The target is a DUF2922 domain-containing protein from Carnobacteriaceae, and the sequence used here may be a single domain of it.

Target sequence: MAKSLELRFGTSLGKTKAMSVKDPILNLTTEKAQQAMNSIISLNMFQLEGANPYATVVGARYVERVVEDIFEVE

The binder is a nanobody (VHH) that starts as: QVQLVESGGGSVQPGGSLRLSCVVSGYSISTLAKGWFRQVPGKGLEWVSGIDPEAIVTYYADSVKGRFTISQDNAKNTVYLQMNSLKPEDTAMYYCAAKKIGYYYGSGPYYWGKGTQVTVSS

Computed backbone of the complex, before any changes:
Amino acid sequence: MAKSLELRFGTSLGKTKAMSVKDPILNLTTEKAQQAMNSIISLNMFQLEGANPYATVVGARYVERVVEDIFEVE
Amino acid sequence: QVQLVESGGGSVQPGGSLRLSCVVSGYSISTLAKGWFRQVPGKGLEWVSGIDPEAIVTYYADSVKGRFTISQDNAKNTVYLQMNSLKPEDTAMYYCAAKKIGYYYGSGPYYWGKGTQVTVSS
């Protein structure tokens, strides 16, 4: 069970959009996470005449889903 | 001189796989934001996938997520796009692109390859 990394961006329309990364490098520093997010913003600027879904940095966090079975039927 | 040279395109049947390569010269790929874009004739350029300079994060357009994998090999200064479960809708000219990251959101010039054609048809 691996954690995911959630990168949170502001859109050009003022909303928040999250990007989830499976099997991330763990224990990223703020600097490294911001560098990665800035590169995403930079590349996204290549493509689009429409709204930019990755315009600003909001934050980054690790997310772990834990499942605890109470009961299972065969 | 910075050059990006794509290869690995071709024709495949739906459900097939291809791996695109983009060899970079002039700069180390570990200092560049890199990505793949595609263009269907008569349509605009569509972003496909990207990878940050140190390959901490790979990211994808929703239309290819789960099917395509971007990666890089620093020793060969090469970026790859593994394309699985290809669909006719993936037919396009695929371009490798790179940008040097500056202080604020990718200052610096953009570099583009010449493209490699991918055709998915039965």
């Amino acid at each position: 069970m691996a954690k995911s990394l959630e990168l949170r961006f502001g859109t050009s329309l003022g909303k928040t959009k999250a990007m989830s990364v499976k099997d991330p490098i763990l224990n990223l520093t703020t600097e490294k996470a911001q560098q990665a997010m800035n590169s995403i913003i930079s590349l996204n600027m290549f493509q689009l005449e429409g709204a930019n879904p990755y315009a600003t940095v909001v934050g980054a966090r690790y997310v772990e889903r834990v499942v605890e079975d109470i009961f299972e039927v065969e | 001189q910075v050059q990006l040279v794509e290869s690995g395109g071709g024709s495949v049947q739906p459900g097939g796989s291809l791996r695109l390569s983009c060899v970079v010269s002039g700069y180390s790929i570990s200092t560049l934001a890199k990505g793949w874009f595609r263009q269907v004739p008569g349509k605009g350029l569509e972003w496909v996938s990207g990878i940050d300079p140190e390959a901490i994060v790979t990211y994808y357009a929703d239309s290819v997520k789960g099917r395509f994998t971007i990666s890089q090999d620093n020793a060969k200064n090469t970026v790859y796009l593994q394309m699985n479960s290809l669909k006719p809708e993936d037919t396009a000219m695929y371009y490798c692109a790179a940008k040097k990251i500056g202080y604020y959101y990718g200052s610096g010039p953009y570099y583009w390859g010449k493209g490699t054609q991918v055709t998915v048809s039965s």

The site follows a target helix from about K32 to L43, continues through M45, F46 and L48, and includes the nearby strand residues L7, M19 and V21. Numbering runs sequentially along each chain and follows no antibody scheme. All structures and effects on binding described here come from computation, and none has been measured.

Each variant is made from, and compared with, the best design so far, called the reference. Mutations are always in the binder. The first reference is the starting nanobody, which has no reliable placement on the target.

A33Y, in CDR1, is predicted to impair binding. A methyl group gives way to a large aromatic ring, but neither version docks convincingly, so contacts cannot explain the loss. The binder keeps A33.

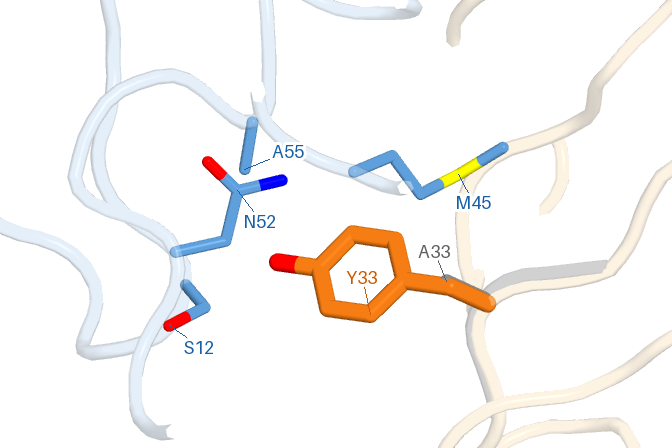
A33Y near target S12, M45, N52 and A55, with the old binder laid onto the new pose, the old side chain in gray, the new one in orange and target residues in blue. In every panel, a dashed line is a polar contact in that particular model; some don't hold up in repeat predictions, and the text doesn't count them.

With Y110L, in CDR3, computed binding stays about level. Leucine preserves hydrophobic character while dropping the ring and hydroxyl. The binder's position remains uncertain, and the mutation is set aside.

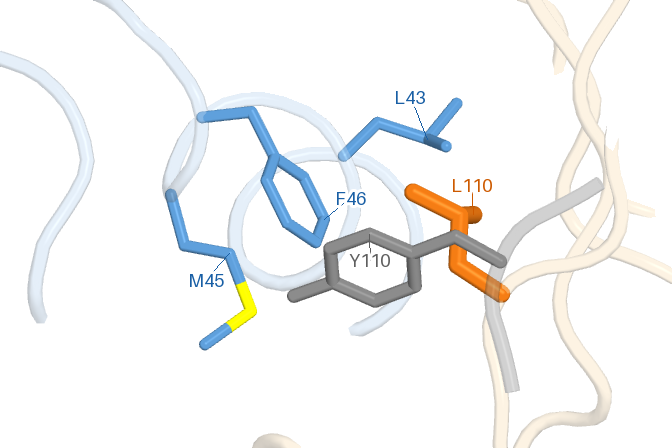
Y110L with target L43, M45 and F46.

The CDR2 pair P53I+Y59S sends computed binding down. One mutation removes proline's restraint on the backbone and the other removes an aromatic surface. Without a trustworthy pose or separate tests, neither can be blamed, and both are dropped.

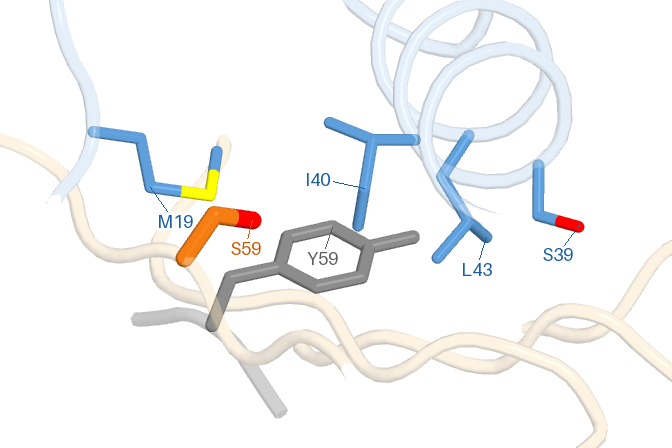
Y59S beside target M19, S39, I40 and L43.

V57I+Y59F, also in CDR2, leaves computed binding essentially unchanged. These conservative mutations add a carbon and remove a hydroxyl, and the nanobody still finds no definite position. The starting design remains the reference.

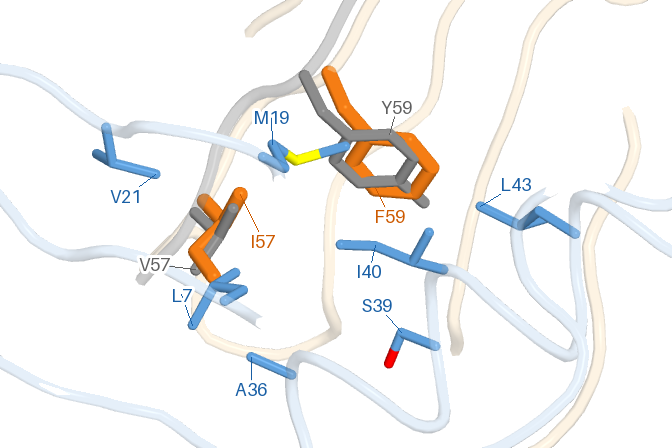
V57I+Y59F among target L7, M19, V21, A36, S39, I40 and L43.

G35Y+Y103K, spanning CDR1 and CDR3, is predicted to stabilize the complex, and a credible pose now appears. Where glycine offered no side chain, binder Y35 hydrogen-bonds to the backbone of target S39 and rests against target L43. Binder K103 only grazes target N38. The contacts point toward the tyrosine, although this variant alone cannot separate the two mutations. Both enter the reference.

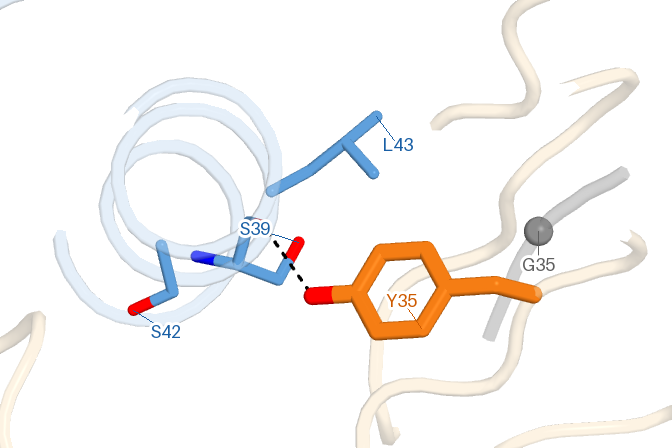
G35Y with target S39, S42 and L43.

After E54F in CDR2, computed binding goes up. The glutamate lay against target K32 and formed a salt bridge with it, while the phenylalanine lies against target K32 and Q35. Exposed salt bridges often contribute little because water competes for both charges, so covering the carbon portions of these long side chains may be worth more. Elsewhere, binder Y110 gains contact with target M45, while target Q35 loses its contact with binder P53 and its hydrogen bond to the backbone of binder I101. F54 is carried forward.

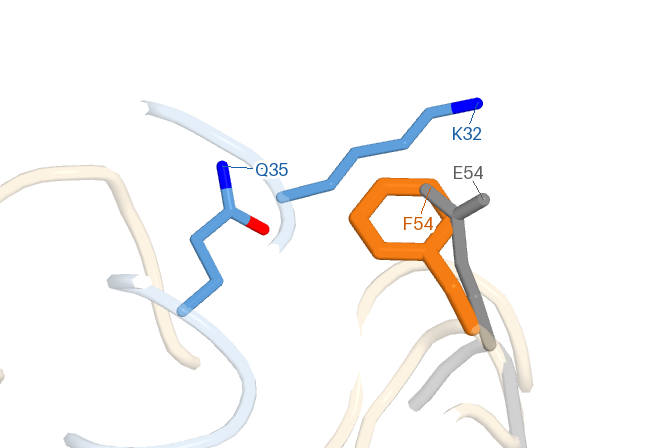
E54F next to target K32 and Q35.

Y110R is predicted to destabilize the complex. The CDR3 tyrosine hydrogen-bonded to the backbone of target S42 and leaned on target M45 and F46, whereas arginine holds no lasting contact. Binder W112 also loses target F46, and new contacts from binder W47 to target Q47 and binder P109 to target F46 do not make up the difference. A charged group probably suits this hydrophobic patch poorly. The reference stands.

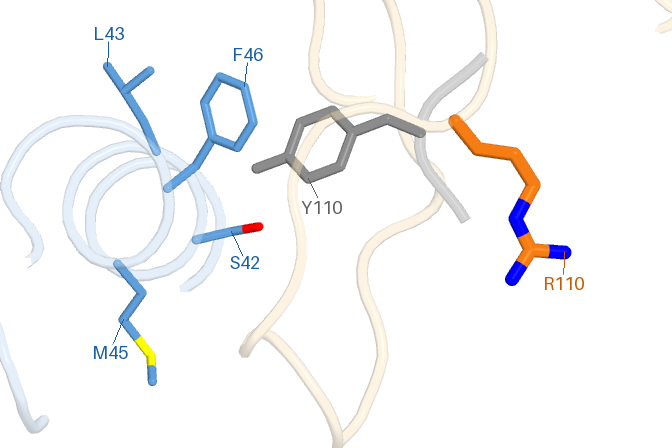
Y110R with target S42, L43, M45 and F46.

K103L, in CDR3, makes no appreciable difference to computed binding. Lysine brushes target E31 and N38, and leucine brushes only N38. With so little of either side chain engaged, the charge appears to matter little. The binder retains K103.

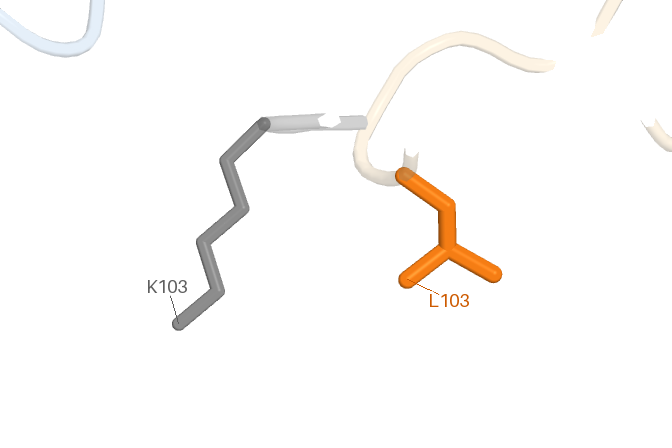
K103L, with the old binder laid onto the new pose and no target residue close enough to draw.

Y110I is predicted to improve binding. Isoleucine gives up the hydrogen bond to target S42 and the contact with target M45 but stays against target F46. Meanwhile binder Y35 reaches target F46, and binder K99 reaches target M45. A compact hydrophobic side chain may let its neighbors settle closer while still covering F46, which arginine failed to do. The similar leucine made no difference earlier, but it was tested in a binder with no settled pose. I110 joins the reference.

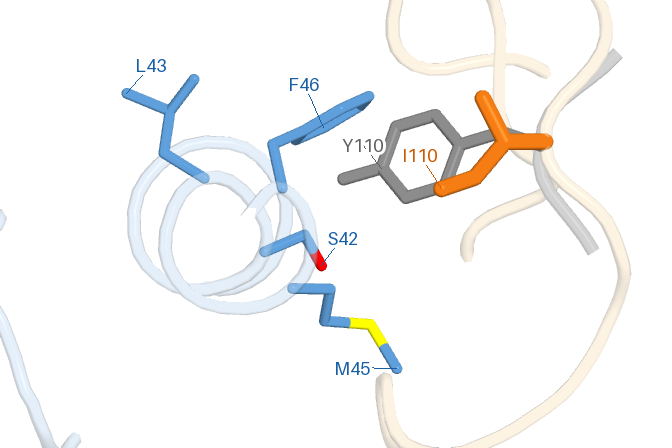
Y110I with target S42, L43, M45 and F46.

With D52S in CDR2, computed binding goes up. Both aspartate and serine touch target A36, but a small neutral group is plausibly easier to bury beside alanine than a carboxylate, which strongly prefers water. The surroundings shift too: binder P53 meets target Q35 and S39, and binder L45 meets target L48, while binder Y59 loses its hydrogen bond to the target S39 backbone and its contact with target L43. This variant becomes the reference.

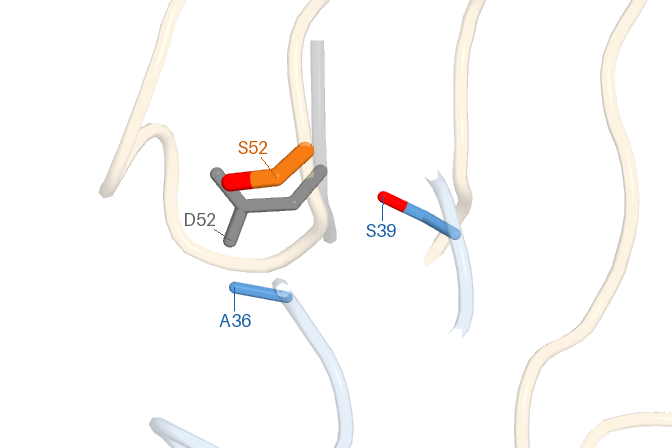
D52S beside target A36 and S39.

K99S, in CDR3, is predicted to impair binding. Lysine lies along target S42 and M45, while serine makes no persistent contact. The likely loss is reach, since lysine's long carbon chain can serve as a packing surface quite apart from its charge. Binder K99 stays.

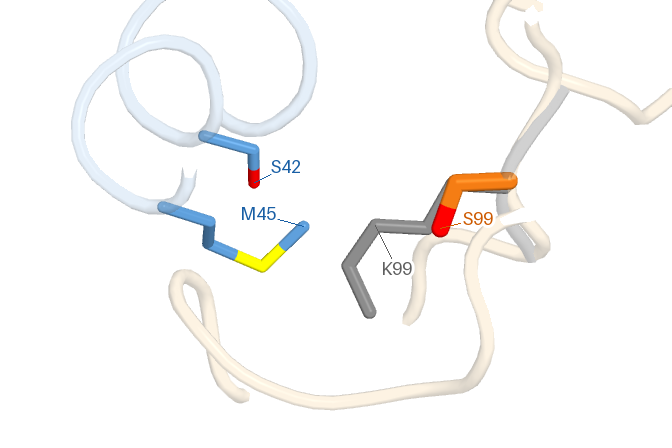
K99S with target S42 and M45.

For Y105F, further along CDR3, computed binding holds about steady. Tyrosine only skims target N38 and M45, whereas phenylalanine settles against target I41, S42 and M45. The contacts do not explain why the added packing brings no gain, and the mutation is not adopted.

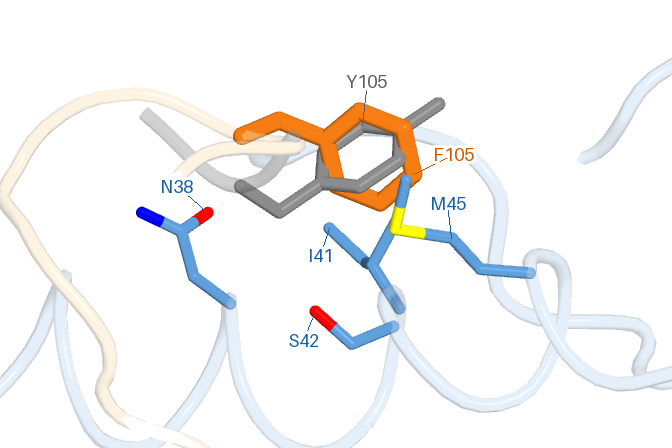
Y105F near target N38, I41, S42 and M45.

Y104W, at the adjacent position, has little effect on computed binding. The tyrosine makes glancing contact with target N38, and the tryptophan has no consistent partner. A larger ring presumably offers nothing where it does not meet the target, and the reference is unchanged.

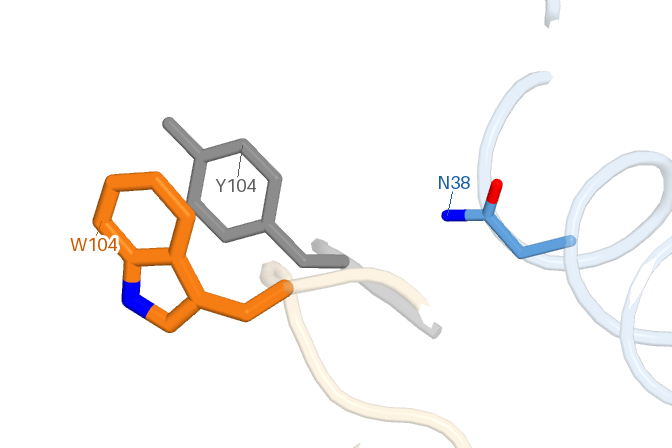
Y104W near target N38.

Y35L, in CDR1, is predicted to destabilize the complex severely. Tyrosine hydrogen-bonded to the target S39 backbone and pressed against target L43 and F46. Leucine, shorter and without a hydroxyl, scarcely reaches L43. The effect spreads: binder A33 loses target S39, and binder F37 and L45 lose target L48, although binder V57 and Y59 pick up target I40 and L43, respectively. Hydrophobicity alone seems insufficient here, and Y35 is retained.

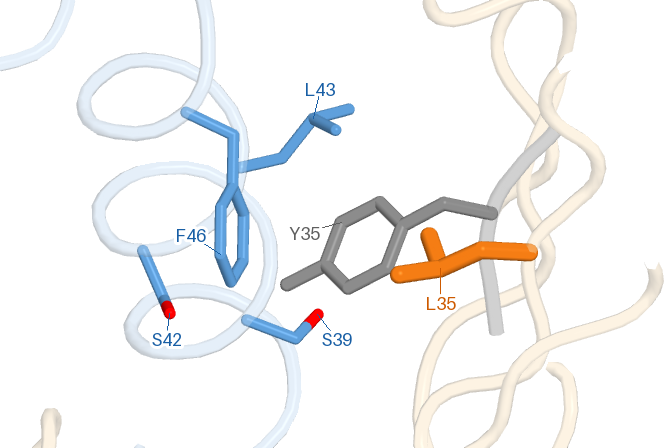
Y35L with target S39, S42, L43 and F46.

With P53D in CDR2, computed binding goes down sharply. Proline fits against target Q35 and S39, while aspartate makes only marginal contact with target Q35 and A36. Binder Y59 regains its hydrogen bond to the target S39 backbone without rescuing the variant. Lost packing, a looser loop and a charge close to the helix could all contribute. The mutation is discarded.

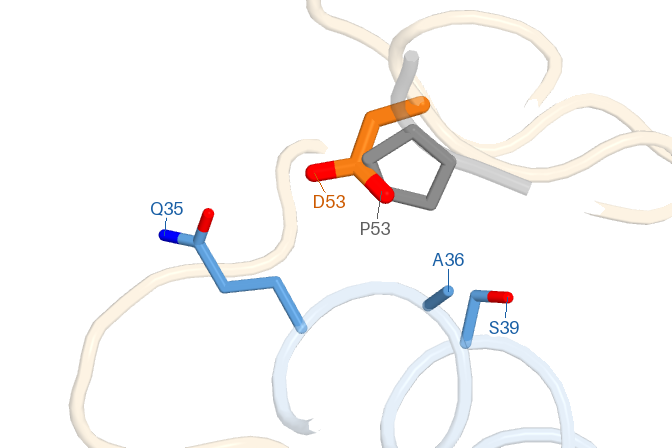
P53D beside target Q35, A36 and S39.

P53F is predicted to impair binding, though less than the aspartate. Phenylalanine preserves the contacts with target Q35 and S39, and binder Y59 again bonds to the target S39 backbone. However, binder I101 loses its hold on target Q35, N38 and S39, which suggests that the bulky ring crowds CDR3 off the helix. Proline, both compact and nonpolar, stays in the reference.

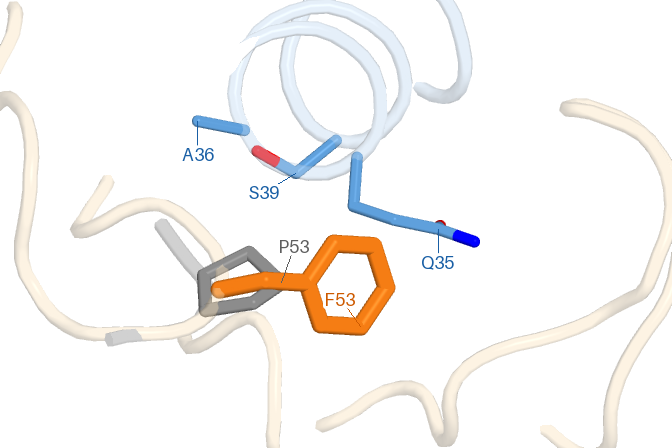
P53F beside target Q35, A36 and S39.

Y105R leaves computed binding about where it was. Arginine rests on target N38 and I41, replacing tyrosine's faint contacts with target N38 and M45. The backbone of binder I101 gains a hydrogen bond to target Q35, while binder K99 loses target S42. These changes may offset each other, and Y105 is kept.

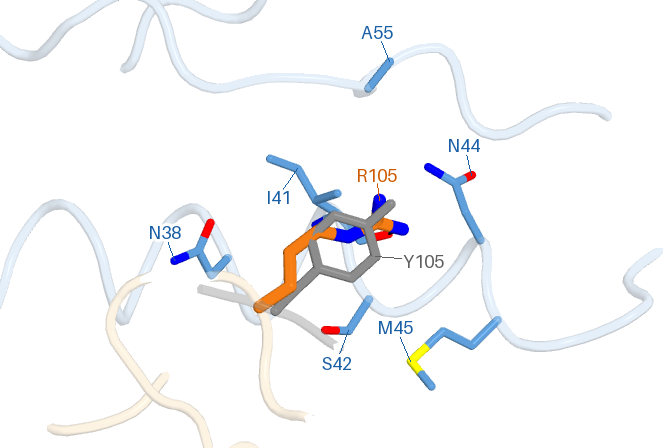
Y105R among target N38, I41, S42, N44, M45 and A55.

Y35G+S52D, which restores the starting residues at these CDR1 and CDR2 positions, is predicted to destabilize the complex greatly. The binder no longer has a reliable pose, so the tyrosine's contacts with target S39, L43 and F46 and the serine's with target A36 have no identifiable replacements. The reference just before D52S docked with D52 present and differs from this variant only in having Y35. The loss of the pose therefore traces to removing the tyrosine, for which binder F54, K103 and I110 cannot compensate. Neither reversion is kept.

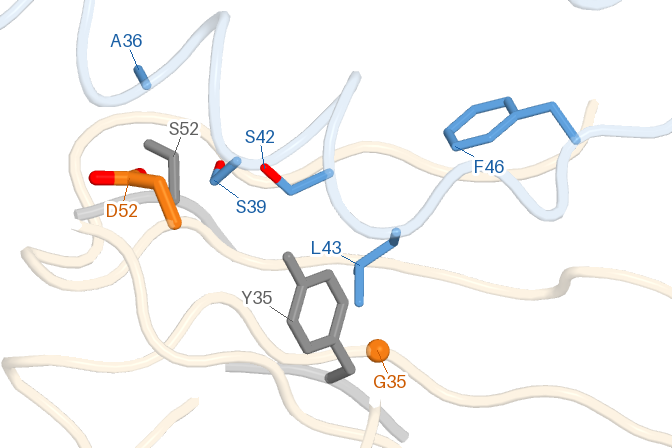
Y35G+S52D with target A36, S39, S42, L43 and F46.

The best design overall is G35Y+D52S+E54F+Y103K+Y110I. Its computed binding is far above that of the starting nanobody, and its interface is predicted with moderate confidence.

Final sequence: QVQLVESGGGSVQPGGSLRLSCVVSGYSISTLAKYWFRQVPGKGLEWVSGISPFAIVTYYADSVKGRFTISQDNAKNTVYLQMNSLKPEDTAMYYCAAKKIGKYYGSGPIYWGKGTQVTVSS

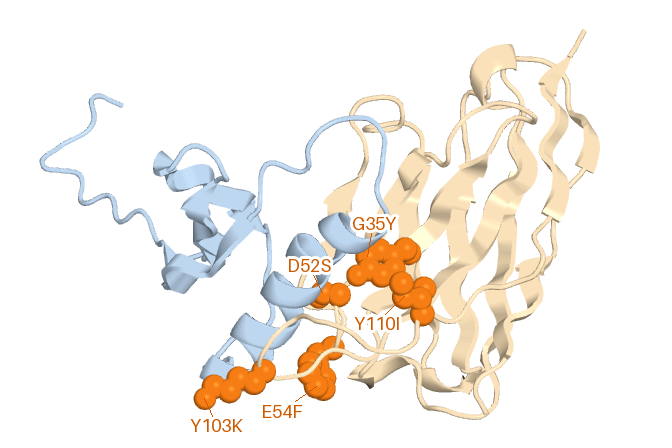
The whole final complex, with the target in pale blue, the binder in pale orange and the side chains that differ from the start as orange spheres.

Against this target, the predictions favor a mostly nonpolar surface laid along the helix and anchored by tyrosine at binder position 35. Its ring meets target L43 and F46 while its hydroxyl reaches the target S39 backbone. Around it, binder framework residues F37, L45, W47 and W112 cover the patch formed by target L43, F46 and L48, although their individual importance is untested. In CDR3, the predictions prefer a compact hydrophobic isoleucine at 110 against target F46, and a side chain at 99 long enough to reach target S42 and M45.

In CDR2, they favor a small neutral residue at 52 beside target A36, an aromatic ring at 54 against target K32, and proline at 53, which seems to leave room for binder I101 on the helix. Binder I56 extends the modelled interface to target L28, and binder V57 and Y59 extend it onto the target strands. Binder positions 103 to 105 tolerate the single mutations tried but gain nothing from them. The changes to avoid, by these predictions, are leucine or glycine at binder position 35, aspartate at 52 or 53, a bulky ring at 53, a short side chain at 99 and arginine at 110.